Side-chain changes in a nanobody designed against a DUF35 protein

The target was a DUF35 domain-containing protein from Alphaproteobacteria, with the sequence: MTASPDRPGPPPTGPDQQFQAHVADGRLWLQTCQDCGSAIFMPRILCPHCHSLSLQWAPASGLGTVYTRSVLHRRPKPGDDRPTEHAIILVDLDEGPRIMSRLPDTPAADIRIGMRVRARIAGEDGARVVLFDPEESKT

The binder was a nanobody, numbered here sequentially rather than by an antibody scheme, and it started as: QLQLVESGGGLVQAGGSLRLSCTASGSAQAMGWFRQGPGKEREFVAYIAVSSGSTYYADSVKGRFTISRDNAKNTLYLQMNSLKSEDTAVYYCAARLPYGTFRTGVWGKGTRVTVSS

A model of the two together, with the target as the first chain:
């Protein structure tokens, strides 16, 4: 086994790779613009609001509110026991960004506009996605 | 209509502390502090997301400044410790409304902070 000691270091990570590295701890992370204070969900090199290069990653609360939902219906297929209804939602995070996502473990009929939700990181390394669950205290 | 009134600015010696207040007449999605120093553009200092209480800071103030909010009084605070001459600025309270930015939101008139060496 021979590794060259004069090889360049790994290439710089892009913002999508940075997001994946941060959310690997199971928390939602957002960029915050150091010039205008905007919170940014879609990973960027530049702030979409003021074009600053000064973006900082920080863990987010994960809390948000369902802004809209759309219920999609699919035809049943043999051997497919997935539900025939599912909802696409827009969630307004408390930090500001609006996210398109799903509540995969909540029946579509139980999803309401104005419902409080909490982010959950799902998926495998390098392909993690942000999903949501209802935000309810257990009694 | 939402209105913001700042107070607490003044002259303070370097290394000292000062607490700014901002009383809001209504609700917002987030509230924050910005500042404009002599000959500089207005810059972000800190904000708090109203519903979650999560806080976010500019690197230049992290560890020295603390943003907080009293929900019952609808009042935003900025505790500024270990003040430096670079912190000299007019400090503005700002509120972000849903679907907006701080730039398109509501702003106070500002309160002046002067840090002497």
């Amino acid at each position: 086994m021979t590794a060259s000691p004069d090889r360049p270091g790994p290439p710089p990570t892009g913002p999508d790779q940075q997001f994946q590295a941060h959310v690997a701890d199971g928390r939602l992370w957002l960029q915050t613009c150091q010039d205008c204070g905007s919170a940014i969900f879609m990973p960027r090199i530049l702030c979409p609001h003021c074009h600053s290069l000064s973006l900082q990653w920080a863990p987010a609360s994960g809390l948000g509110t369902v802004y809209t939902r759309s219920v999609l219906h699919r035809r049943p297929k043999p051997g497919d026991d997935r539900p025939t209804e599912h909802a696409i939602i827009l969630v307004d995070l408390d930090e500001g960004p609006r996210i398109m996502s799903r509540l995969p473990d909540t029946p579509a009929a139980d999803i309401r506009i104005g419902m409080r939700v909490r982010a959950r990181i799902a998926g495998e390394d390098g392909a993690r996605v942000v999903l949501f669950d209802p935000e309810e205290s257990k009694t | 209509q939402l209105q913001l009134v700042e107070s607490g600015g003044g002259l303070v010696q370097a290394g000292g502390s000062l607490r700014l207040s901002c009383t809001a007449s209504g609700s917002a999605q987030a509230m924050g502090w910005f500042r404009q120093g002599p000959g500089k553009e207005r810059e972000f200092v800190a904000y708090i997301a109203v519903s979650s209480g999560s806080t976010y800071y500019a690197d230049s103030v992290k560890g020295r400044f603390t943003i907080s909010r009293d929900n019952a009084k609808n009042t935003l605070y900025l505790q500024m410790n270990s003040l430096k001459s670079e912190d000299t600025a007019v400090y503005y309270c700002a509120a972000r409304l849903p679907y907006g930015t701080f730039r398109t939101g509501v702003w106070g008139k500002g309160t002046r902070v002067t840090v002497s060496s």

The site on the target spanned several strands and loops, including a stretch from T32 to G37, the nearby H49, and an acidic patch of D92, D94 and E95 bordered by R98. All structures were computer models, and the effects on binding were predicted from them rather than measured.

The first mutant, R103->M, replaced a CDR3 arginine that hydrogen-bonded to the backbone of target H49. Binding was expected to be weaker, and the start remained the parent sequence. The mutant could not be placed reliably, perhaps because a methionine side chain cannot donate that bond.

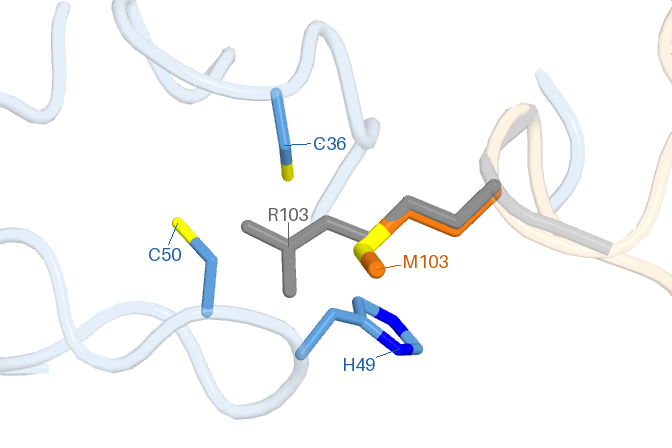
R103->M is overlaid on the parent's pose, with the old side chain gray, the new one orange, and target C36, H49 and C50 blue. Here and below, any dashes link polar atoms that lie close in one sampled model; some don't hold up in repeat predictions, and the text doesn't count them.

Binder Y99 lay against target Y67 and R98 and hydrogen-bonded to D92. With Y99->H, predicted affinity rose, and this mutant became the parent sequence. The histidine bonded to target R98 instead, which may have helped, although binder A49 lost its contact with target D94 and binder K62 its bond to target Q56.

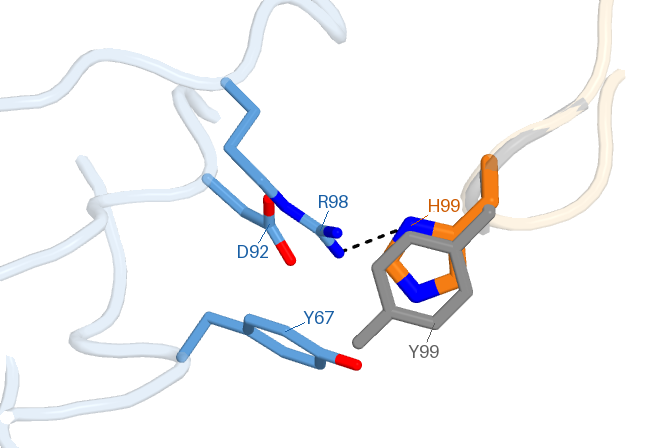
Y99->H is shown with target Y67, D92 and R98.

Y47->L altered a tyrosine that only grazed target T32, G37, A39 and E95. The modelled interface was far less stable, and the change was dropped. No dependable binding geometry emerged. Such light contacts hardly explained the loss, so the ring may have supported the binder's own structure.

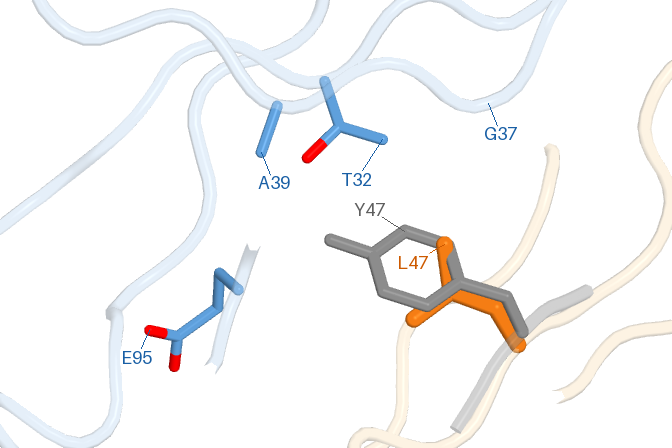
Y47->L is shown with target T32, G37, A39 and E95.

In CDR2, A49->L enlarged a side chain that rested on target E95. Stronger binding was expected, and the change was kept. Leucine reached both target D94 and E95, probably covering more of their nonpolar atoms. Binder S51 and R96 gained hydrogen bonds to target D94, though binder H99 lost its bond to target R98 and binder E43 approached the like-charged target D35.

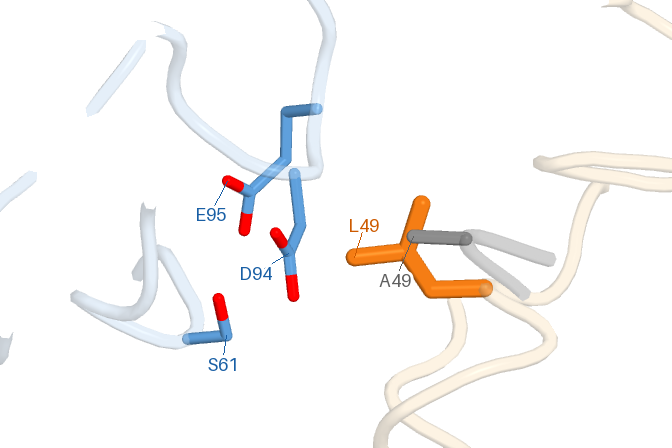
A49->L is shown with target S61, D94 and E95.

L49->K put a positive charge where leucine met target D94 and E95. Predicted affinity fell sharply, so leucine stayed. The mutant had no well-defined placement, suggesting that close packing mattered more here than pairing opposite charges.

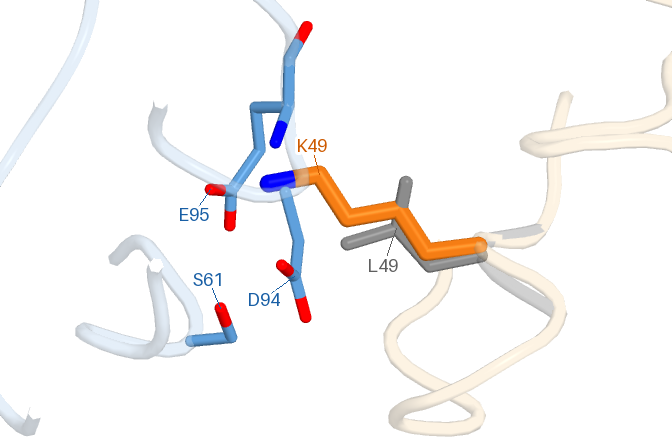
L49->K is overlaid on the parent's pose beside target S61, D94 and E95.

Binder Y56 touched target A58 and E95 and hydrogen-bonded to E95 and the S61 backbone. After Y56->I, the modelled interface was about as stable as before, and the parent sequence was retained. Isoleucine leaned on target T32 instead, which may have offset the lost bonds.

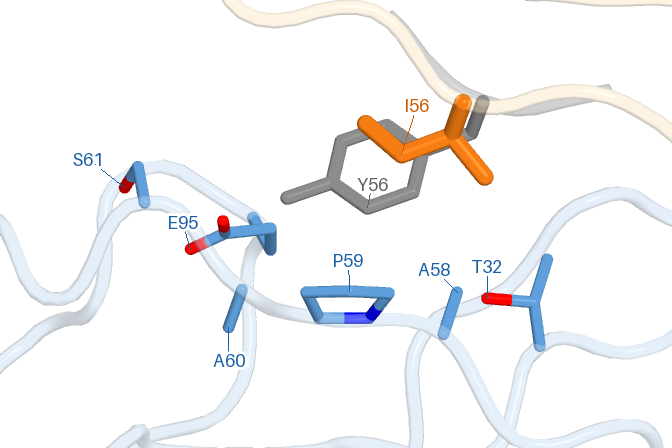
Y56->I is shown with target T32, A58, S61 and E95.

Y56->P exchanged the same tyrosine, with its links to target A58, S61 and E95, for proline. Binding was expected to be much weaker, and the mutant was set aside. Proline scarcely reached target T32. Since isoleucine had managed without the tyrosine's bonds, the likelier cause was proline's distortion of the binder strand.

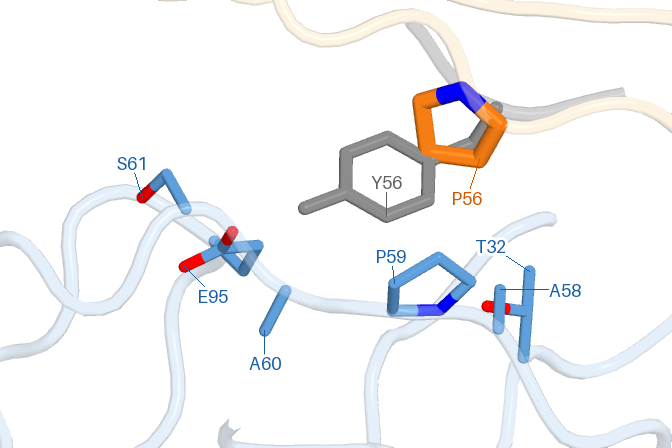
Y56->P is shown with target T32, A58, S61 and E95.

F102->M modified a CDR3 residue in only marginal contact with target C36. Computed affinity dropped steeply, and phenylalanine was retained. The mutant's position on the target was uncertain. The contacts offered little explanation, though the ring might have braced its own loop.

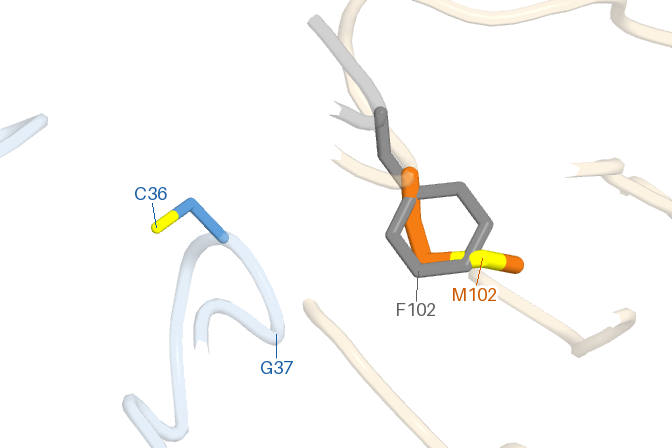
F102->M is shown with target C36 and G37.

S51->Y replaced a serine that hydrogen-bonded to target D94. The interface was predicted to be more stable, and the change joined H99 and L49 in the parent sequence. Tyrosine settled against target L63, a plausible hydrophobic gain. Binder Q29 also met target D94, while binder H99 gained contact with target D92 and a bond to the G96 backbone.

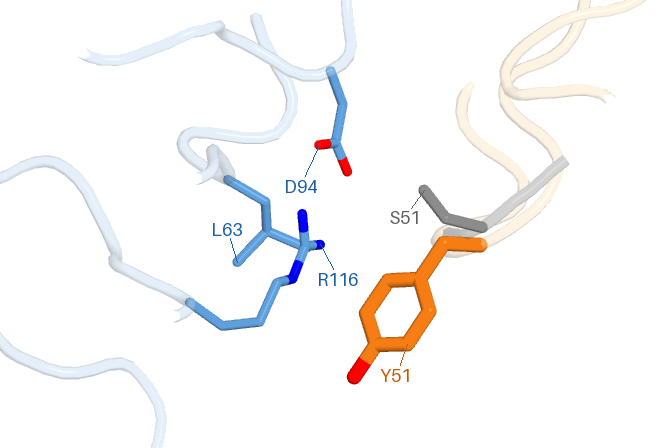
S51->Y is shown with target L63, D94 and R116.

In CDR1, Q29->D altered the glutamine now lying against target D94. Weaker binding was expected, and the change was not kept. Aspartate held no consistent contact, and binder H99 lost its contacts too. Repulsion from the acidic patch was a likely cause.

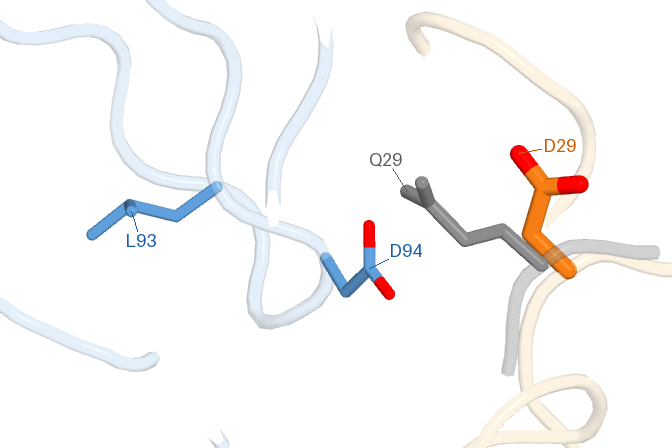
Q29->D is shown with target L93 and D94.

Binder R96 donated a hydrogen bond to the backbone of target D94. With R96->S, predicted affinity fell greatly, so arginine stayed. Serine made no lasting contact, presumably being too short, and it offered no positive charge to complement the acidic loop.

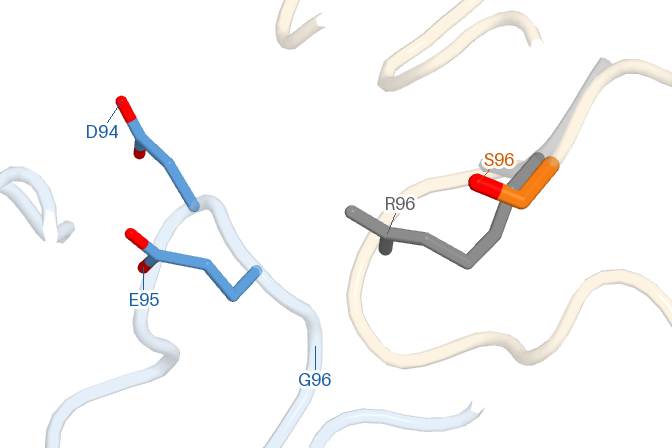
R96->S is shown with target D94, E95 and G96.

H99->D replaced the histidine that touched target D92 and R98 and bonded to the G96 backbone. The modelled interface was much less stable, and the parent sequence stood. No reliable arrangement was found, possibly because target D92 repelled the new carboxylate.

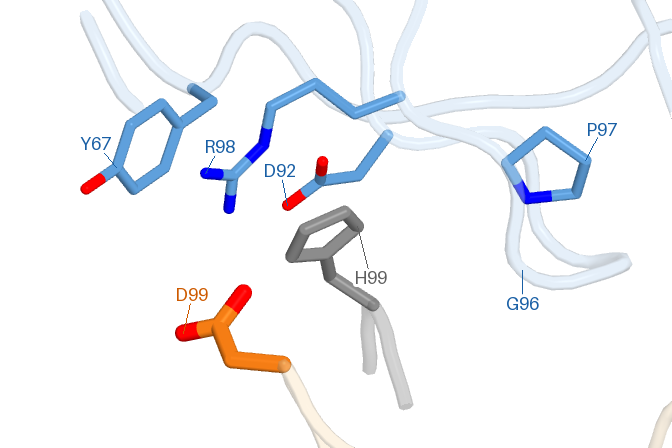
H99->D is overlaid on the parent's pose beside target D92, G96 and R98.

S52->N enlarged a serine that just brushed target S61 and L63. Binding was expected to be far weaker, and serine was kept. Asparagine hydrogen-bonded to target S61 and D94 and lay against L63, but binder Q29, Y51 and H99 each lost a contact. Its local gains apparently came at the expense of the wider fit.

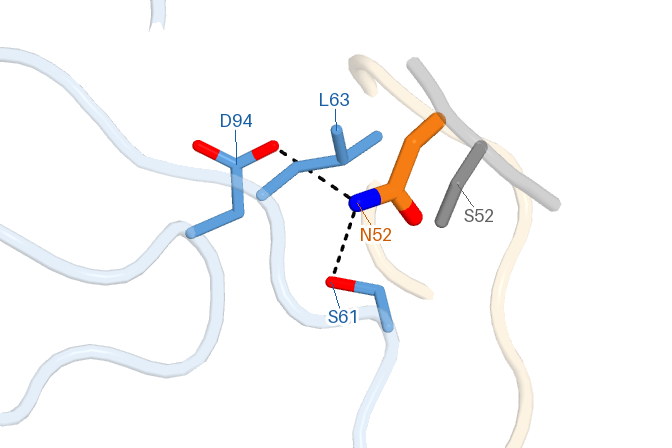
S52->N is shown with target S61, L63 and D94.

L49->A restored the starting residue where leucine covered target D94 and E95. Predicted affinity fell steeply, and the reversal was rejected. Alanine touched only target D94, and although binder S52 gained contacts there, binder Q29, Y51 and H99 each lost one. Leucine thus seemed to help seat the surrounding loops.

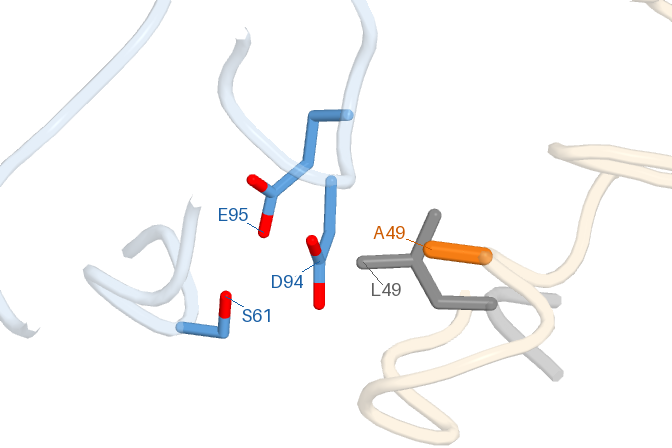
L49->A is shown with target S61, D94 and E95.

L49->T set a smaller, polar side chain at the same contact with target D94 and E95. The computed interface was less stable, and leucine again remained. Threonine reached both residues, yet binder Q29, Y51 and H99 lost the same contacts as with alanine, suggesting that it only partly replaced leucine's bulk.

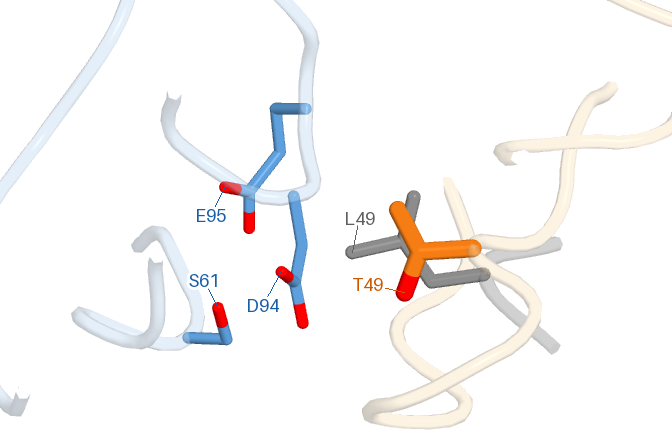
L49->T is shown with target S61, D94 and E95.

H99->Y returned tyrosine to the position contacting target D92, G96 and R98. Binding was expected to be on par with that of the parent sequence, which was retained. Tyrosine rested on target R98 alone. Histidine's earlier advantage therefore appeared to depend on the rest of the binder.

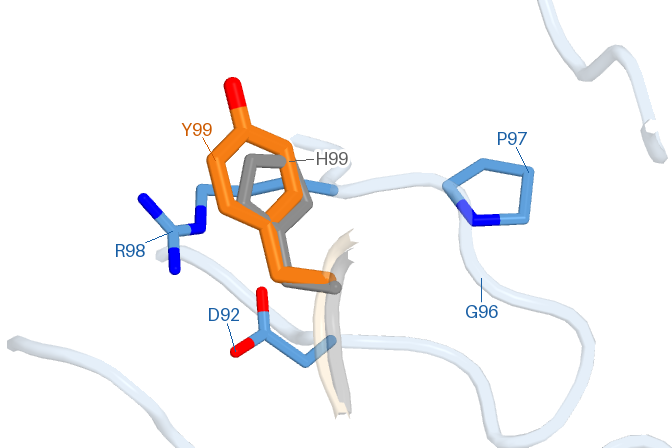
H99->Y is shown with target D92, G96 and R98.

Binder T101 sat against target H49. With T101->K, predicted affinity held steady, and the change was not carried forward. Lysine preserved the contact, and binder R96 gained one with target E95. Either side chain seemed able to supply the packing at position 101.

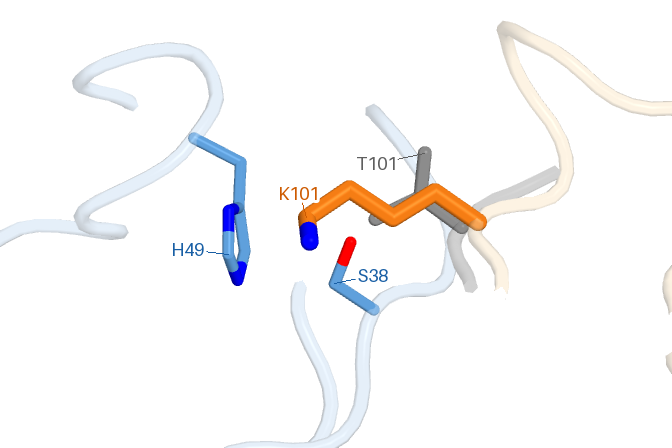
T101->K is shown with target S38 and H49.

H99->I substituted a branched aliphatic side chain for the ring beside target D92, G96 and R98. The modelled interface was far less stable, and histidine stayed. Isoleucine found no steady partner, and binder Q29 parted from target D94. A flat ring probably fitted against target R98 more readily.

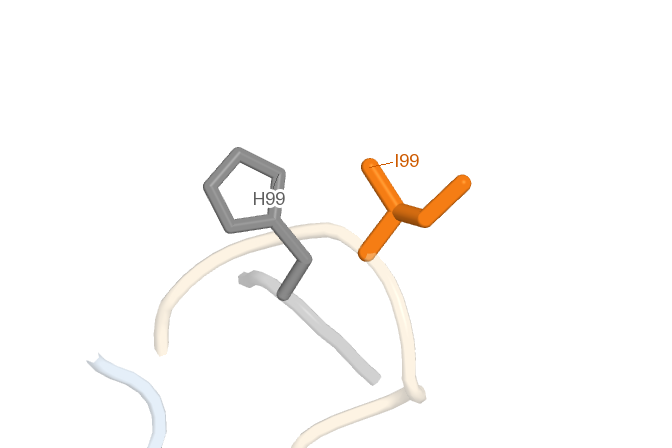
H99->I is shown with the parent binder overlaid on the mutant's pose.

The best design overall carried A49->L/S51->Y/Y99->H. It was predicted to bind far better than the start, through a confidently modelled interface, and its sequence was: QLQLVESGGGLVQAGGSLRLSCTASGSAQAMGWFRQGPGKEREFVAYILVYSGSTYYADSVKGRFTISRDNAKNTLYLQMNSLKSEDTAVYYCAARLPHGTFRTGVWGKGTRVTVSS

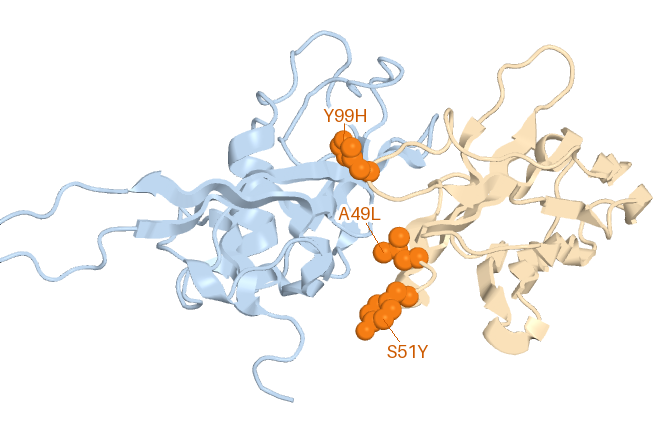
The final complex is shown with the target pale blue, the binder pale orange, and side chains that differ from the start as orange spheres.

The predictions favored a binder that surrounded the target's acidic loop. This called for leucine at binder position 49 against target D94 and E95, arginine at 96 bonding to the target backbone, and neutral glutamine at 29. Tyrosine at 51 extended the interface to target L63, and a ring at 99, histidine or tyrosine, suited target R98. Binder R103 bonded to the backbone of target H49, while binder F34, F44 and D59, which were never varied, engaged the target's T32 to G37 stretch.

Binder position 56 tolerated isoleucine and 101 tolerated lysine, but the models favored keeping the aromatic Y47 and F102 and the small S52, despite their slight contacts. They disfavored aspartate at binder positions 29 and 99, isoleucine at 99, lysine or smaller residues at 49, proline at 56, and the loss of arginine at 96 or 103.